# Varying a nanobody against a Gimesia DUF1573 domain

The surface covered by this nanobody was mostly a face of β-strands, with a hydrophobic centre and charged side chains around the rim. It belongs to a DUF1573 domain-containing protein from Gimesia.

Target sequence: MVTSLDDADSETPHGGILTQILVSNHSSSLVRVVGFSARCSCIERLFDLPRVLAPGDEVALEVKIYLPLPEGGAPAIVFVEEGQTVWKRKVYFIQ

Starting nanobody: QVQLQESGGGLVQAGGSLRLSCAASGNTRRLDFMGWYRQAPGKEREFVAAIDSDGDIAYADSVKGRFTISRDNAKNTVYLQMNSLKPEDTAVYYCASLQQGYWGQGTQVTVSS

Structure prediction before any mutation:
């Protein structure tokens, strides 16, 4: 099972940056995004879990980012379930 | 070649607390990503919480704020502190090595109203 994640670069005029994490299901089986973890309060989750992805699906997980970010960026982790296995994928938000 | 053994389940009244433990044995060198699932009768298995070796943590929305996952790497043990328990938390709780797919046999948690 493979899941790819990248930063987005959207900004909002109200002091937070609206952006998204793209999660793509490149496997042949159904996967579910079951968890999301961020240590920094600078990252606000704007999506509900769980999210189900059929093979070939892609979902945008919306977040809001409040600057300034910690030195070296702010990590977030997306937890993805396939069958009886859960994978983690780290995403960094960098200024 | 990892064995996971849960303990700490039992019967508790609503509003009460329990602490589950999961001791790992065998070839534990590659255990990075550990967590808890639960399954109530007639329902699908539900993700509860996970913790990796760096200490990054995720919770299911239904338990966030009430449950705390932690780990003691020296003891190869993962814990789930469950506070403010509700009858809907009643389930068999399974410890898992999430990336490798090792599972314990489960421990029953029953929350009476």
């Amino acid at each position: 099972m493979v899941t790819s994640l990248d930063d987005a670069d959207s900004e909002t005029p109200h002091g937070g940056i609206l952006t998204q994490i793209l999660v793509s299901n490149h496997s042949s089986s159904l996967v579910r995004v079951v968890g999301f973890s961020a240590r920094c309060s600078c990252i606000e989750r704007l999506f509900d879990l769980p999210r189900v992805l059929a093979p070939g699906d892609e979902v945008a997980l919306e977040v809001k980012i409040y600057l300034p970010l910690p030195e070296g960026g702010a990590p977030a982790i997306v937890f993805v379930e396939e069958g009886q296995t859960v994978w983690k994928r780290k995403v960094y938000f960098i200024q | 070649q990892v064995q996971l053994q849960e303990s700490g389940g039992g019967l508790v009244q609503a509003g009460g607390s329990l602490r589950l433990s999961c001791a790992a044995s065998g070839n534990t060198r590659r255990l990075d990503f550990m967590g808890w699932y639960r399954q109530a009768p007639g329902k699908e298995r539900e993700f509860v919480a996970a913790i990796d070796s760096d200490g990054d943590i995720a919770y299911a929305d239904s338990v966030k704020g009430r449950f705390t996952i932690s780990r003691d790497n020296a003891k190869n043990t993962v814990y789930l502190q469950m506070n403010s328990l509700k009858p809907e938390d009643t389930a068999v709780y399974y410890c898992a090595s999430l990336q490798q797919g090792y599972w314990g046999q489960g421990t029953q948690v029953t929350v009476s109203s």

Numbering is sequential along each chain, with no antibody scheme applied. Plausible as they may look, all structures and binding effects here were computed, not measured.

The target's Val34, Ile77, Phe79 and Val86 formed the hydrophobic centre, bordered by Arg32, Arg39, Arg45, Glu81, Lys88 and Lys90. The binder met this face with all three CDRs and part of its framework. Each variant was made from, and compared with, the incumbent, the best design up to that point.

## D32L and D52E

Relative to the starting design, D32L with D52E seemed to disfavor the modelled complex. Asp32 in CDR1 and Asp52 in CDR2 had both formed salt bridges with the target's Lys88. Leucine removes a charge and glutamate moves one outward, so either could have upset the pairing, but the variant could not be placed reliably.

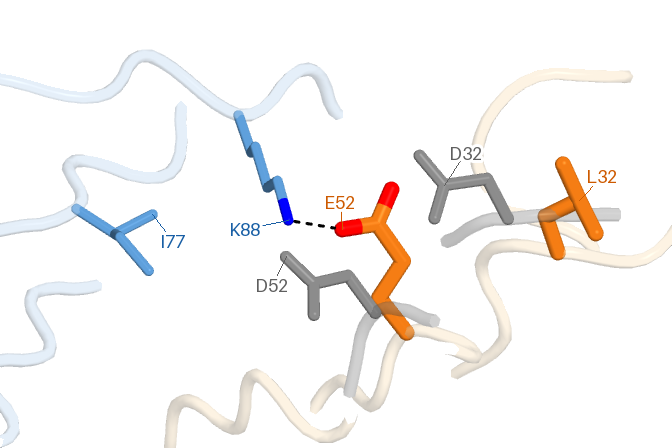
D32L and D52E near the target's Ile77 and Lys88, with old side chains gray, new ones orange and target residues blue. The close-ups each come from a single predicted structure, whose polar contacts are dashed; only those that persist from model to model count as bonds in the text.

## F33H and Q99I

F33H with Q99I was predicted to be detrimental to binding. Phe33 in CDR1 had rested on the target's Phe79, Val86 and Trp87, and Gln99 in CDR3 on Trp87. Histidine may be too polar for that patch, though no dependable structure emerged to confirm it.

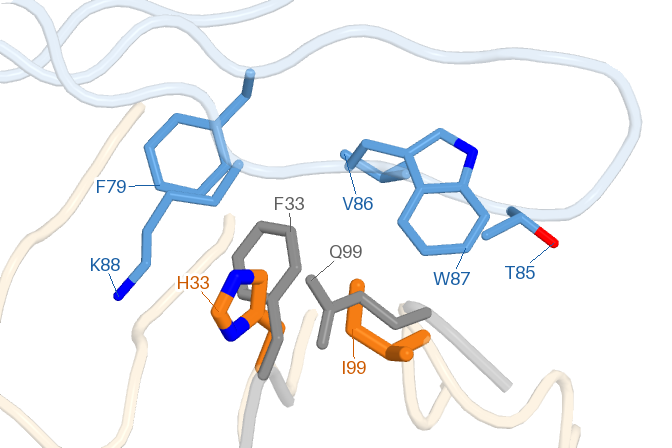
F33H and Q99I with the target's Phe79, Thr85, Val86, Trp87 and Lys88.

## A50F and L98R

With A50F and L98R in place, predicted binding fell. Ala50 in CDR2 had lain against the target's Phe79, while Leu98 in CDR3 had both side-chain packing and a backbone hydrogen bond with the target's Val86. Crowding or a charge on hydrophobic ground could be responsible; the binding mode remained uncertain.

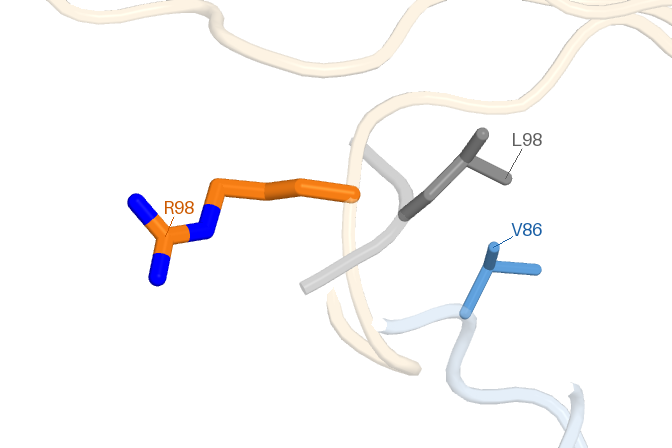
L98R beside the target's Val86.

## D32T and D52N

In silico, D32T with D52N lowered the expected affinity. Threonine and asparagine can donate and accept hydrogen bonds, but neither can replace an aspartate's salt bridge to the target's Lys88. Again the model settled on no convincing arrangement.

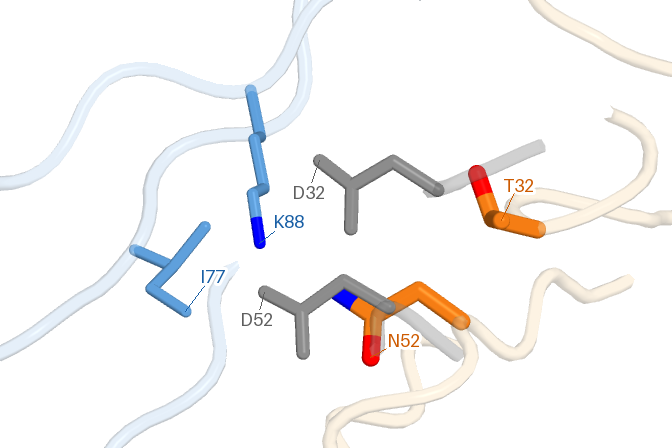
D32T and D52N with the target's Ile77 and Lys88.

## I57V and L98F

The next changes were I57V and L98F, and predicted binding stayed about level. Valine kept the backbone hydrogen bond from CDR2 position 57 to the target's Ser37. Phenylalanine still leaned on the target's Val86, though without leucine's backbone hydrogen bond. The starting design remained the incumbent.

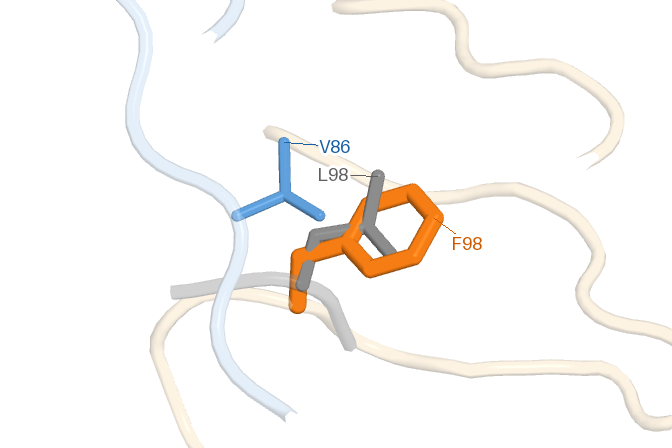
L98F next to the target's Val86.

## R30A and Q100D

R30A with Q100D seemed to favor the modelled complex strongly, and both were carried forward. Position 30 in CDR1 had no lasting target contact before or after, and Asp100 in CDR3 only grazed the target's Thr85, so contacts do not explain the gain. A more negative binder might suit the basic rim, but that is conjecture.

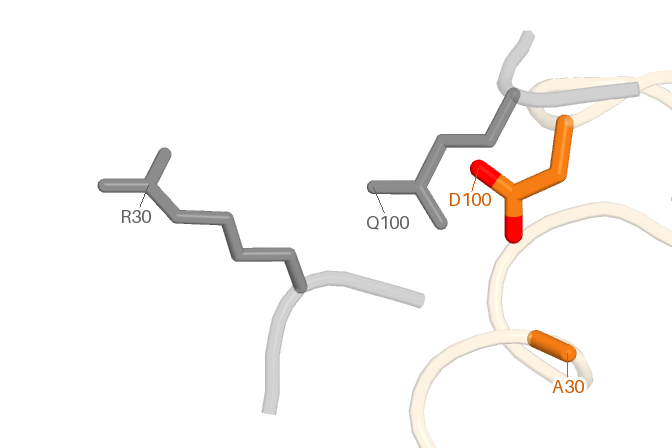
R30A and Q100D, with no target residue near enough to draw.

## F33Y and G55W

Applied to this new incumbent, F33Y with G55W was predicted to be highly detrimental. Tyr33 kept phenylalanine's contacts with the target's Phe79 and Val86 but lost the one with Lys88. Trp55 in CDR2, like the glycine, merely brushed the target's Arg39. A poorly accommodated hydroxyl or a strained loop could account for the cost.

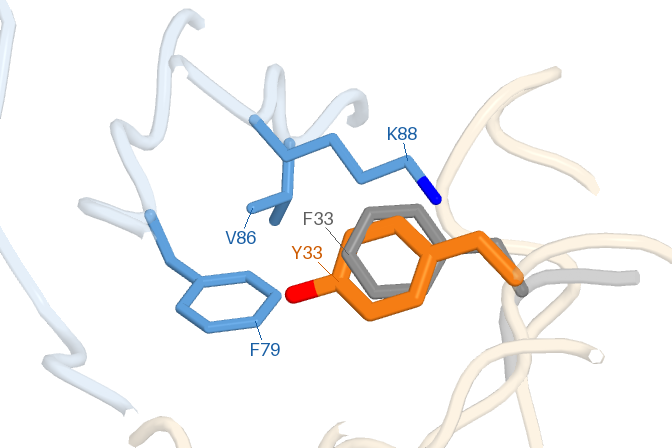
F33Y with the target's Phe79, Val86 and Lys88.

## D52A and I57K

With D52A and I57K in place, computed binding fell. Alanine gave up the salt bridge to the target's Lys88, and Lys57 lost the backbone hydrogen bond to the target's Ser37. The binder's Asp54 and Asp56 paired with Lys88 instead, apparently without making up the loss.

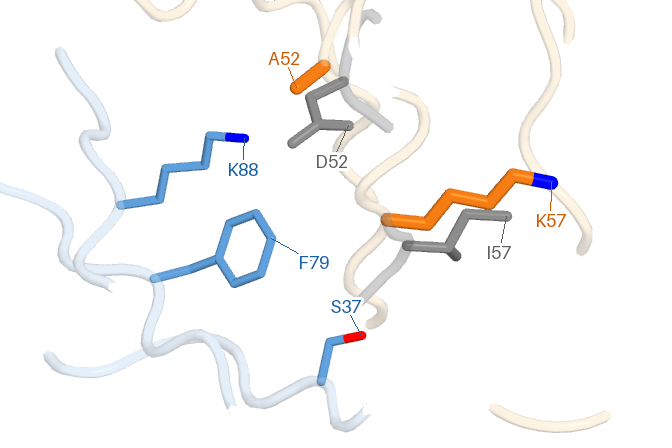
D52A and I57K with the target's Ser37, Phe79 and Lys88.

## I57K and G101D

In silico, I57K with G101D sharply lowered the expected affinity. This time Lys57 kept the bond to the target's Ser37, while Asp101 in CDR3 lost glycine's faint contact with the target's Gln84 and Thr85. So small a difference hardly explains the drop, but added negative charge was evidently no guarantee of improvement.

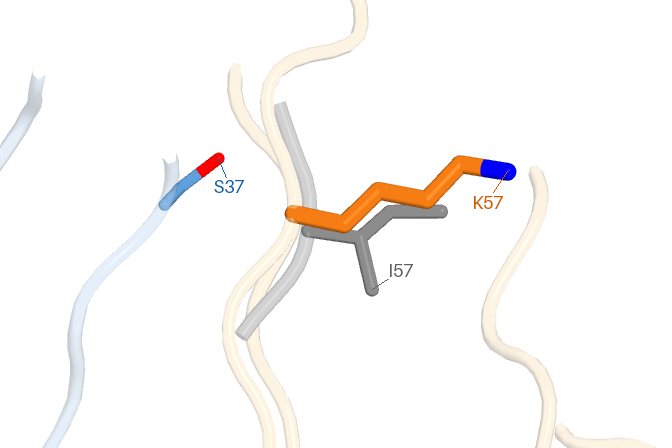
I57K beside the target's Ser37.

## A50M and I57H

A50M and I57H came next, and the predicted outcome was a decline. Methionine extended alanine's contact with the target's Phe79 to Val86, and His57 held the backbone bond to Ser37. Elsewhere, the binder's Asp61 lost its hydrogen bond to the backbone of the target's Leu49, so the added bulk may have shifted the fit.

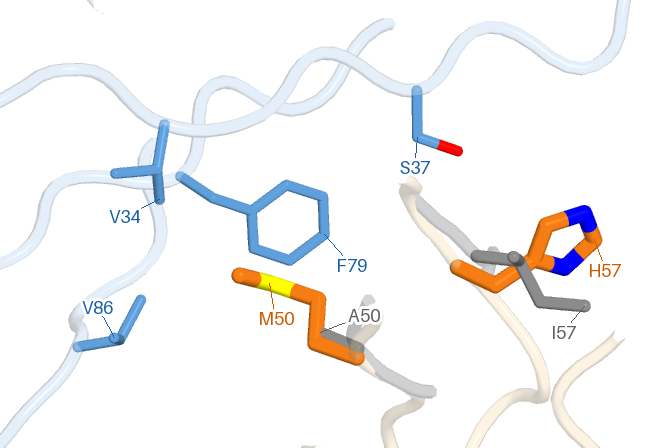
A50M and I57H with the target's Val34, Ser37, Phe79 and Val86.

## D54R and L98F

D54R with L98F seemed to disfavor the modelled complex heavily. Arg54 in CDR2 kept the backbone hydrogen bond to the target's Arg39 but brought a positive charge close to its Lys90. Phe98 preserved both leucine contacts with the target's Val86, and the binder's Arg45 gained a salt bridge to the target's Glu81. Since L98F had appeared in a neutral pair, charge repulsion is the likelier culprit.

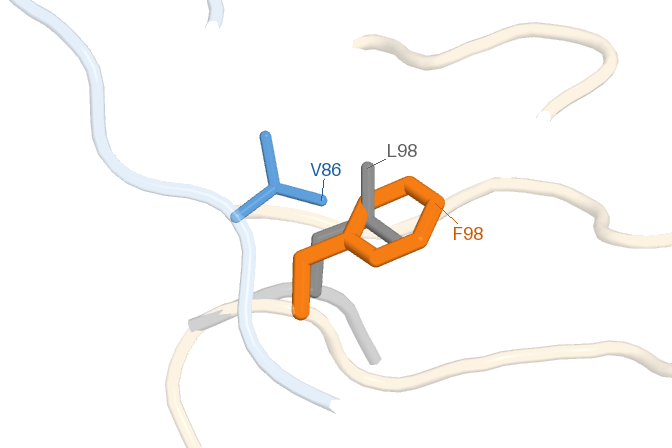
L98F against the target's Val86.

## I57Q and A58S

I57Q with A58S was predicted to harm binding. Gln57 retained the bond to the target's Ser37. Ser58 in CDR2 sat on the target's Gly35 and Phe79, as alanine had, and added a hydrogen bond to the Phe36 backbone. That bond may not have repaid the cost of burying a hydroxyl, or losing isoleucine may have mattered more.

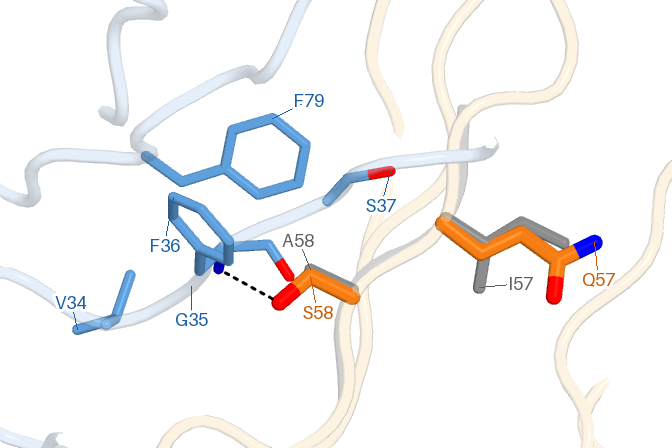
I57Q and A58S with the target's Val34, Gly35, Phe36, Ser37 and Phe79.

## D52G and D100K

With D52G and D100K in place, predicted binding fell steeply, and no trustworthy complex was obtained. Glycine removed the carboxylate that had paired with the target's Lys88, and lysine reversed the charge near its Thr85. Both made the binder more positive, plausibly a poor match for the basic rim.

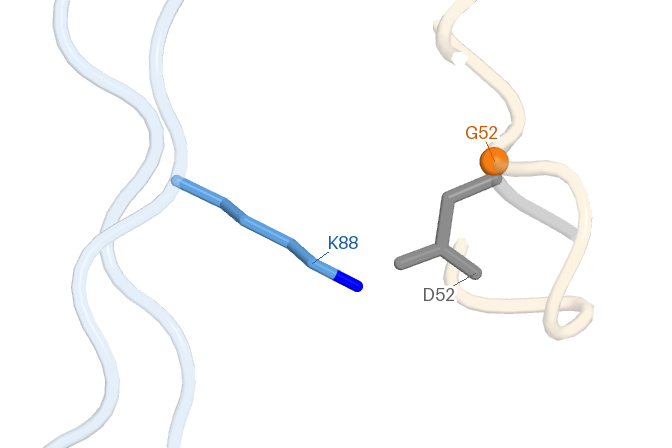
D52G near the target's Lys88.

## R29F and L31F

In silico, R29F with L31F raised the expected affinity, and this variant became the incumbent. Neither CDR1 position touched the target consistently, before or after. Any benefit was presumably indirect, perhaps through loop shape or the loss of another positive charge.

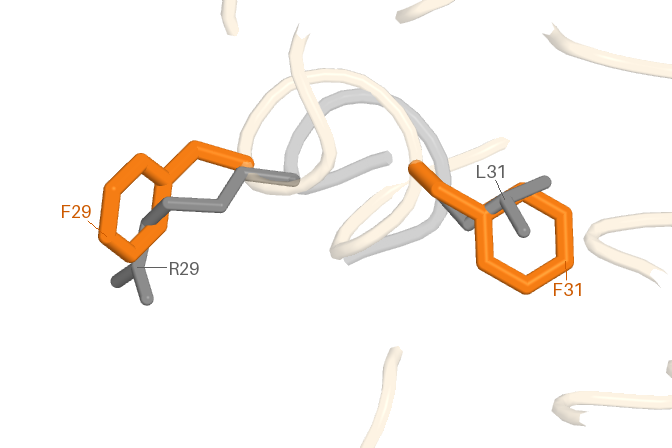
R29F and L31F, with no target residue within drawing range.

## F33L and Q99G

F33L and Q99G followed, and the predicted outcome was an improvement, so both were kept. Leu33 covered the target's Phe79 and Val86 but, unlike phenylalanine, not Lys88, with which the binder's Asp32 regained a salt bridge. The binder's Ala50 lost contact with Phe79, and Gly99 skimmed the target's Thr85 and Val86 as glutamine had. The smaller leucine may have made room for the ion pair, though glycine could also have relaxed CDR3.

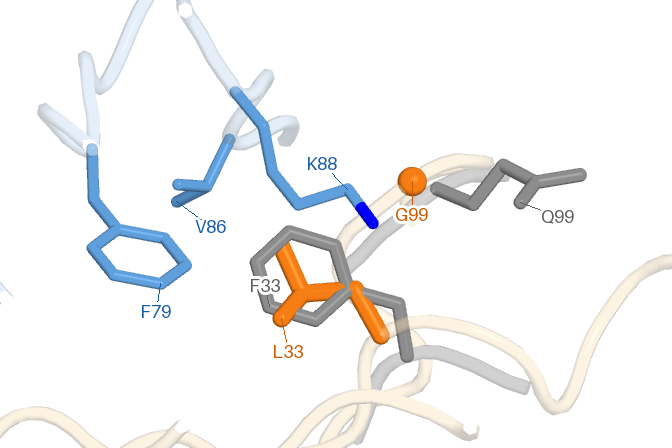
F33L and Q99G with the target's Phe79, Val86 and Lys88.

## D32R and G55D

Relative to that incumbent, D32R with G55D seemed to disfavor the modelled complex. Arg32 on the binder abandoned the salt bridge to the target's Lys88 and found no stable partner. Asp55 gained a backbone hydrogen bond to the target's Arg39, which apparently did not compensate.

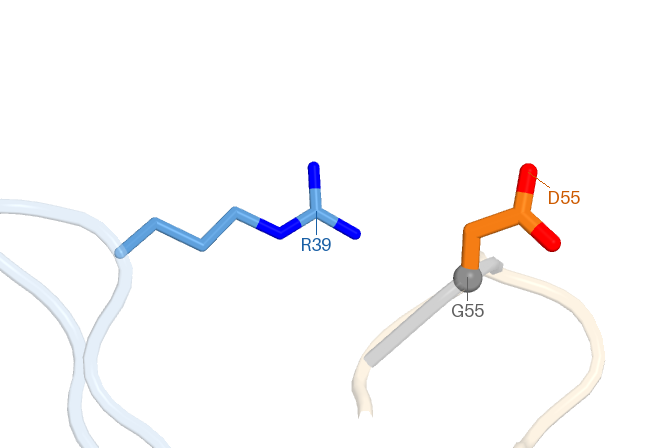
G55D beside the target's Arg39.

## D52N and L98N

D52N with L98N was predicted to be severely detrimental, and the variant had no well-defined position on the target. The changes removed a charge facing the target's Lys88 and a hydrophobic side chain covering its Val86, probably weakening separate anchors at once.

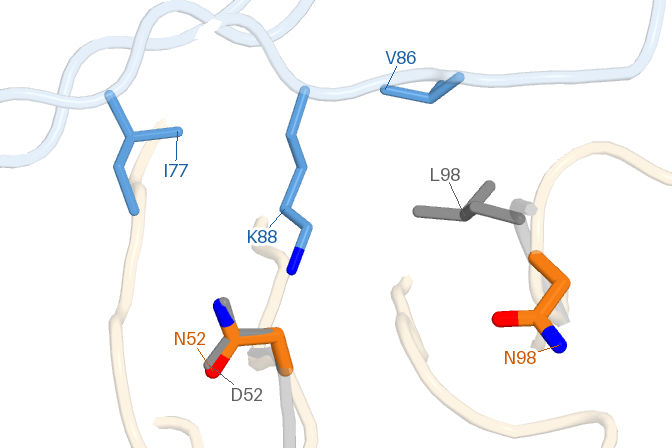
D52N and L98N, laid onto the earlier design's pose, with the target's Ile77, Val86 and Lys88.

## D56E and I57S

With D56E and I57S in place, computed binding fell. Glu56 in CDR2 preserved aspartate's salt bridge to the target's Arg39 and its packing on Ile77, adding packing on Arg39 and a hydrogen bond to Ser37. Ser57 kept its backbone bond, but the binder's Arg45 lost a hydrogen bond to the target's Gln84. The local contacts do not explain the decline; perhaps serine supported the strand less well than isoleucine.

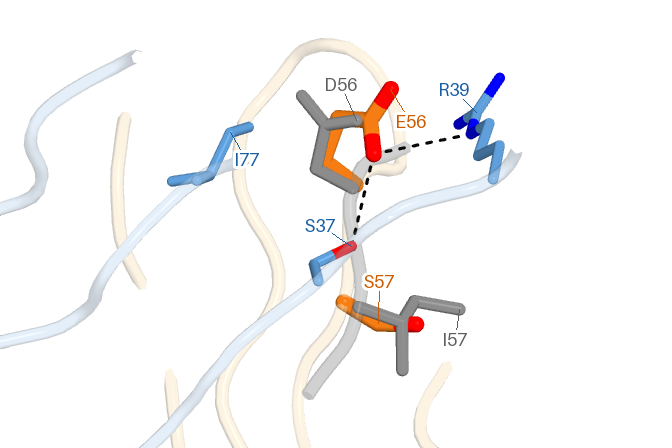
D56E and I57S with the target's Ser37, Arg39 and Ile77.

## D52N and G101A

In silico, D52N with G101A lowered the expected affinity. Asn52 lost the salt bridge and packing with the target's Lys88, retaining only glancing contact with it and Ile77. Ala101 pressed more closely than glycine on the target's Gln84. The missing charge is the simplest explanation, since every variant lacking Asp52 fared worse.

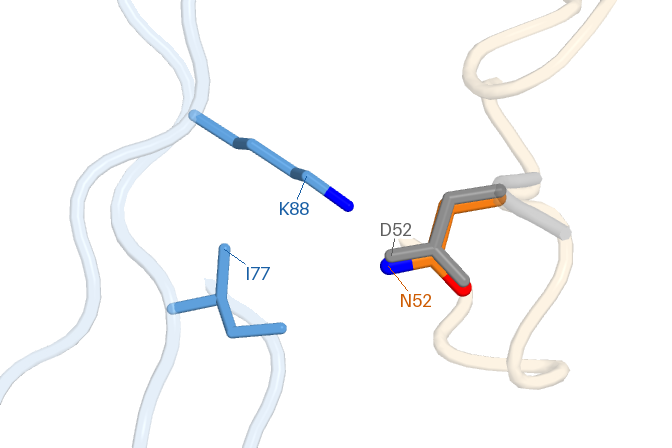
D52N with the target's Ile77 and Lys88.

## The resulting design and the target's preferences

The best design carried R29F, R30A, L31F, F33L, Q99G and Q100D. Its predicted binding was far better than that of the start, and its interface was modelled with confidence.

Final nanobody: QVQLQESGGGLVQAGGSLRLSCAASGNTFAFDLMGWYRQAPGKEREFVAAIDSDGDIAYADSVKGRFTISRDNAKNTVYLQMNSLKPEDTAVYYCASLGDGYWGQGTQVTVSS

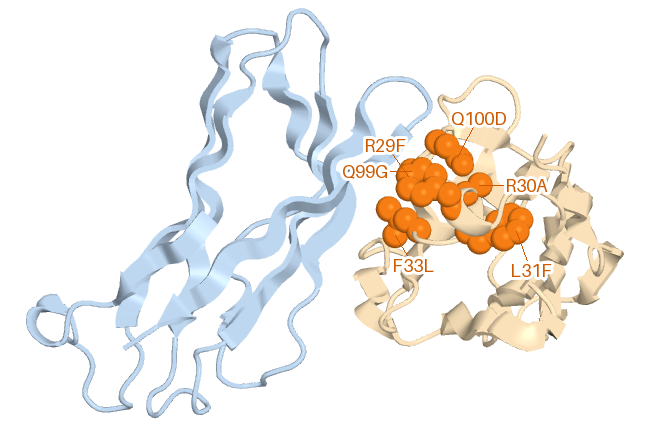
The final complex, with the target pale blue, the binder pale orange and side chains differing from the start as orange spheres.

Because changes came in pairs, preferences at single positions are inferences. The predictions favor acidic side chains facing the basic rim: binder Asp32 and Asp52 at the target's Lys88, and Asp56 at its Arg39. For the hydrophobic centre they favor modest nonpolar residues, with binder Leu33 on Phe79 and Val86, Ala58 on Gly35 and Phe79, and Leu98 on Val86. Binder position 57 bonded to the target's Ser37 through its backbone, yet did best as isoleucine or valine.

The framework contacts were never varied. Binder Tyr37 met the target's Glu81, Phe47 its Val34, and Arg45 and Trp103 its Gln84, while binder Glu44 and Asp61 paired with the target's Arg32 and Arg45, respectively.

The predictions argue against replacing binder Asp32 or Asp52, adding positive charge to CDR2, enlarging Ala50, replacing Gly55 or Gly101, or putting polar groups at 33 or 98. Extra contacts alone did not ensure better predicted binding, and the largest gain came at the margins, from a pair that hardly touched the target.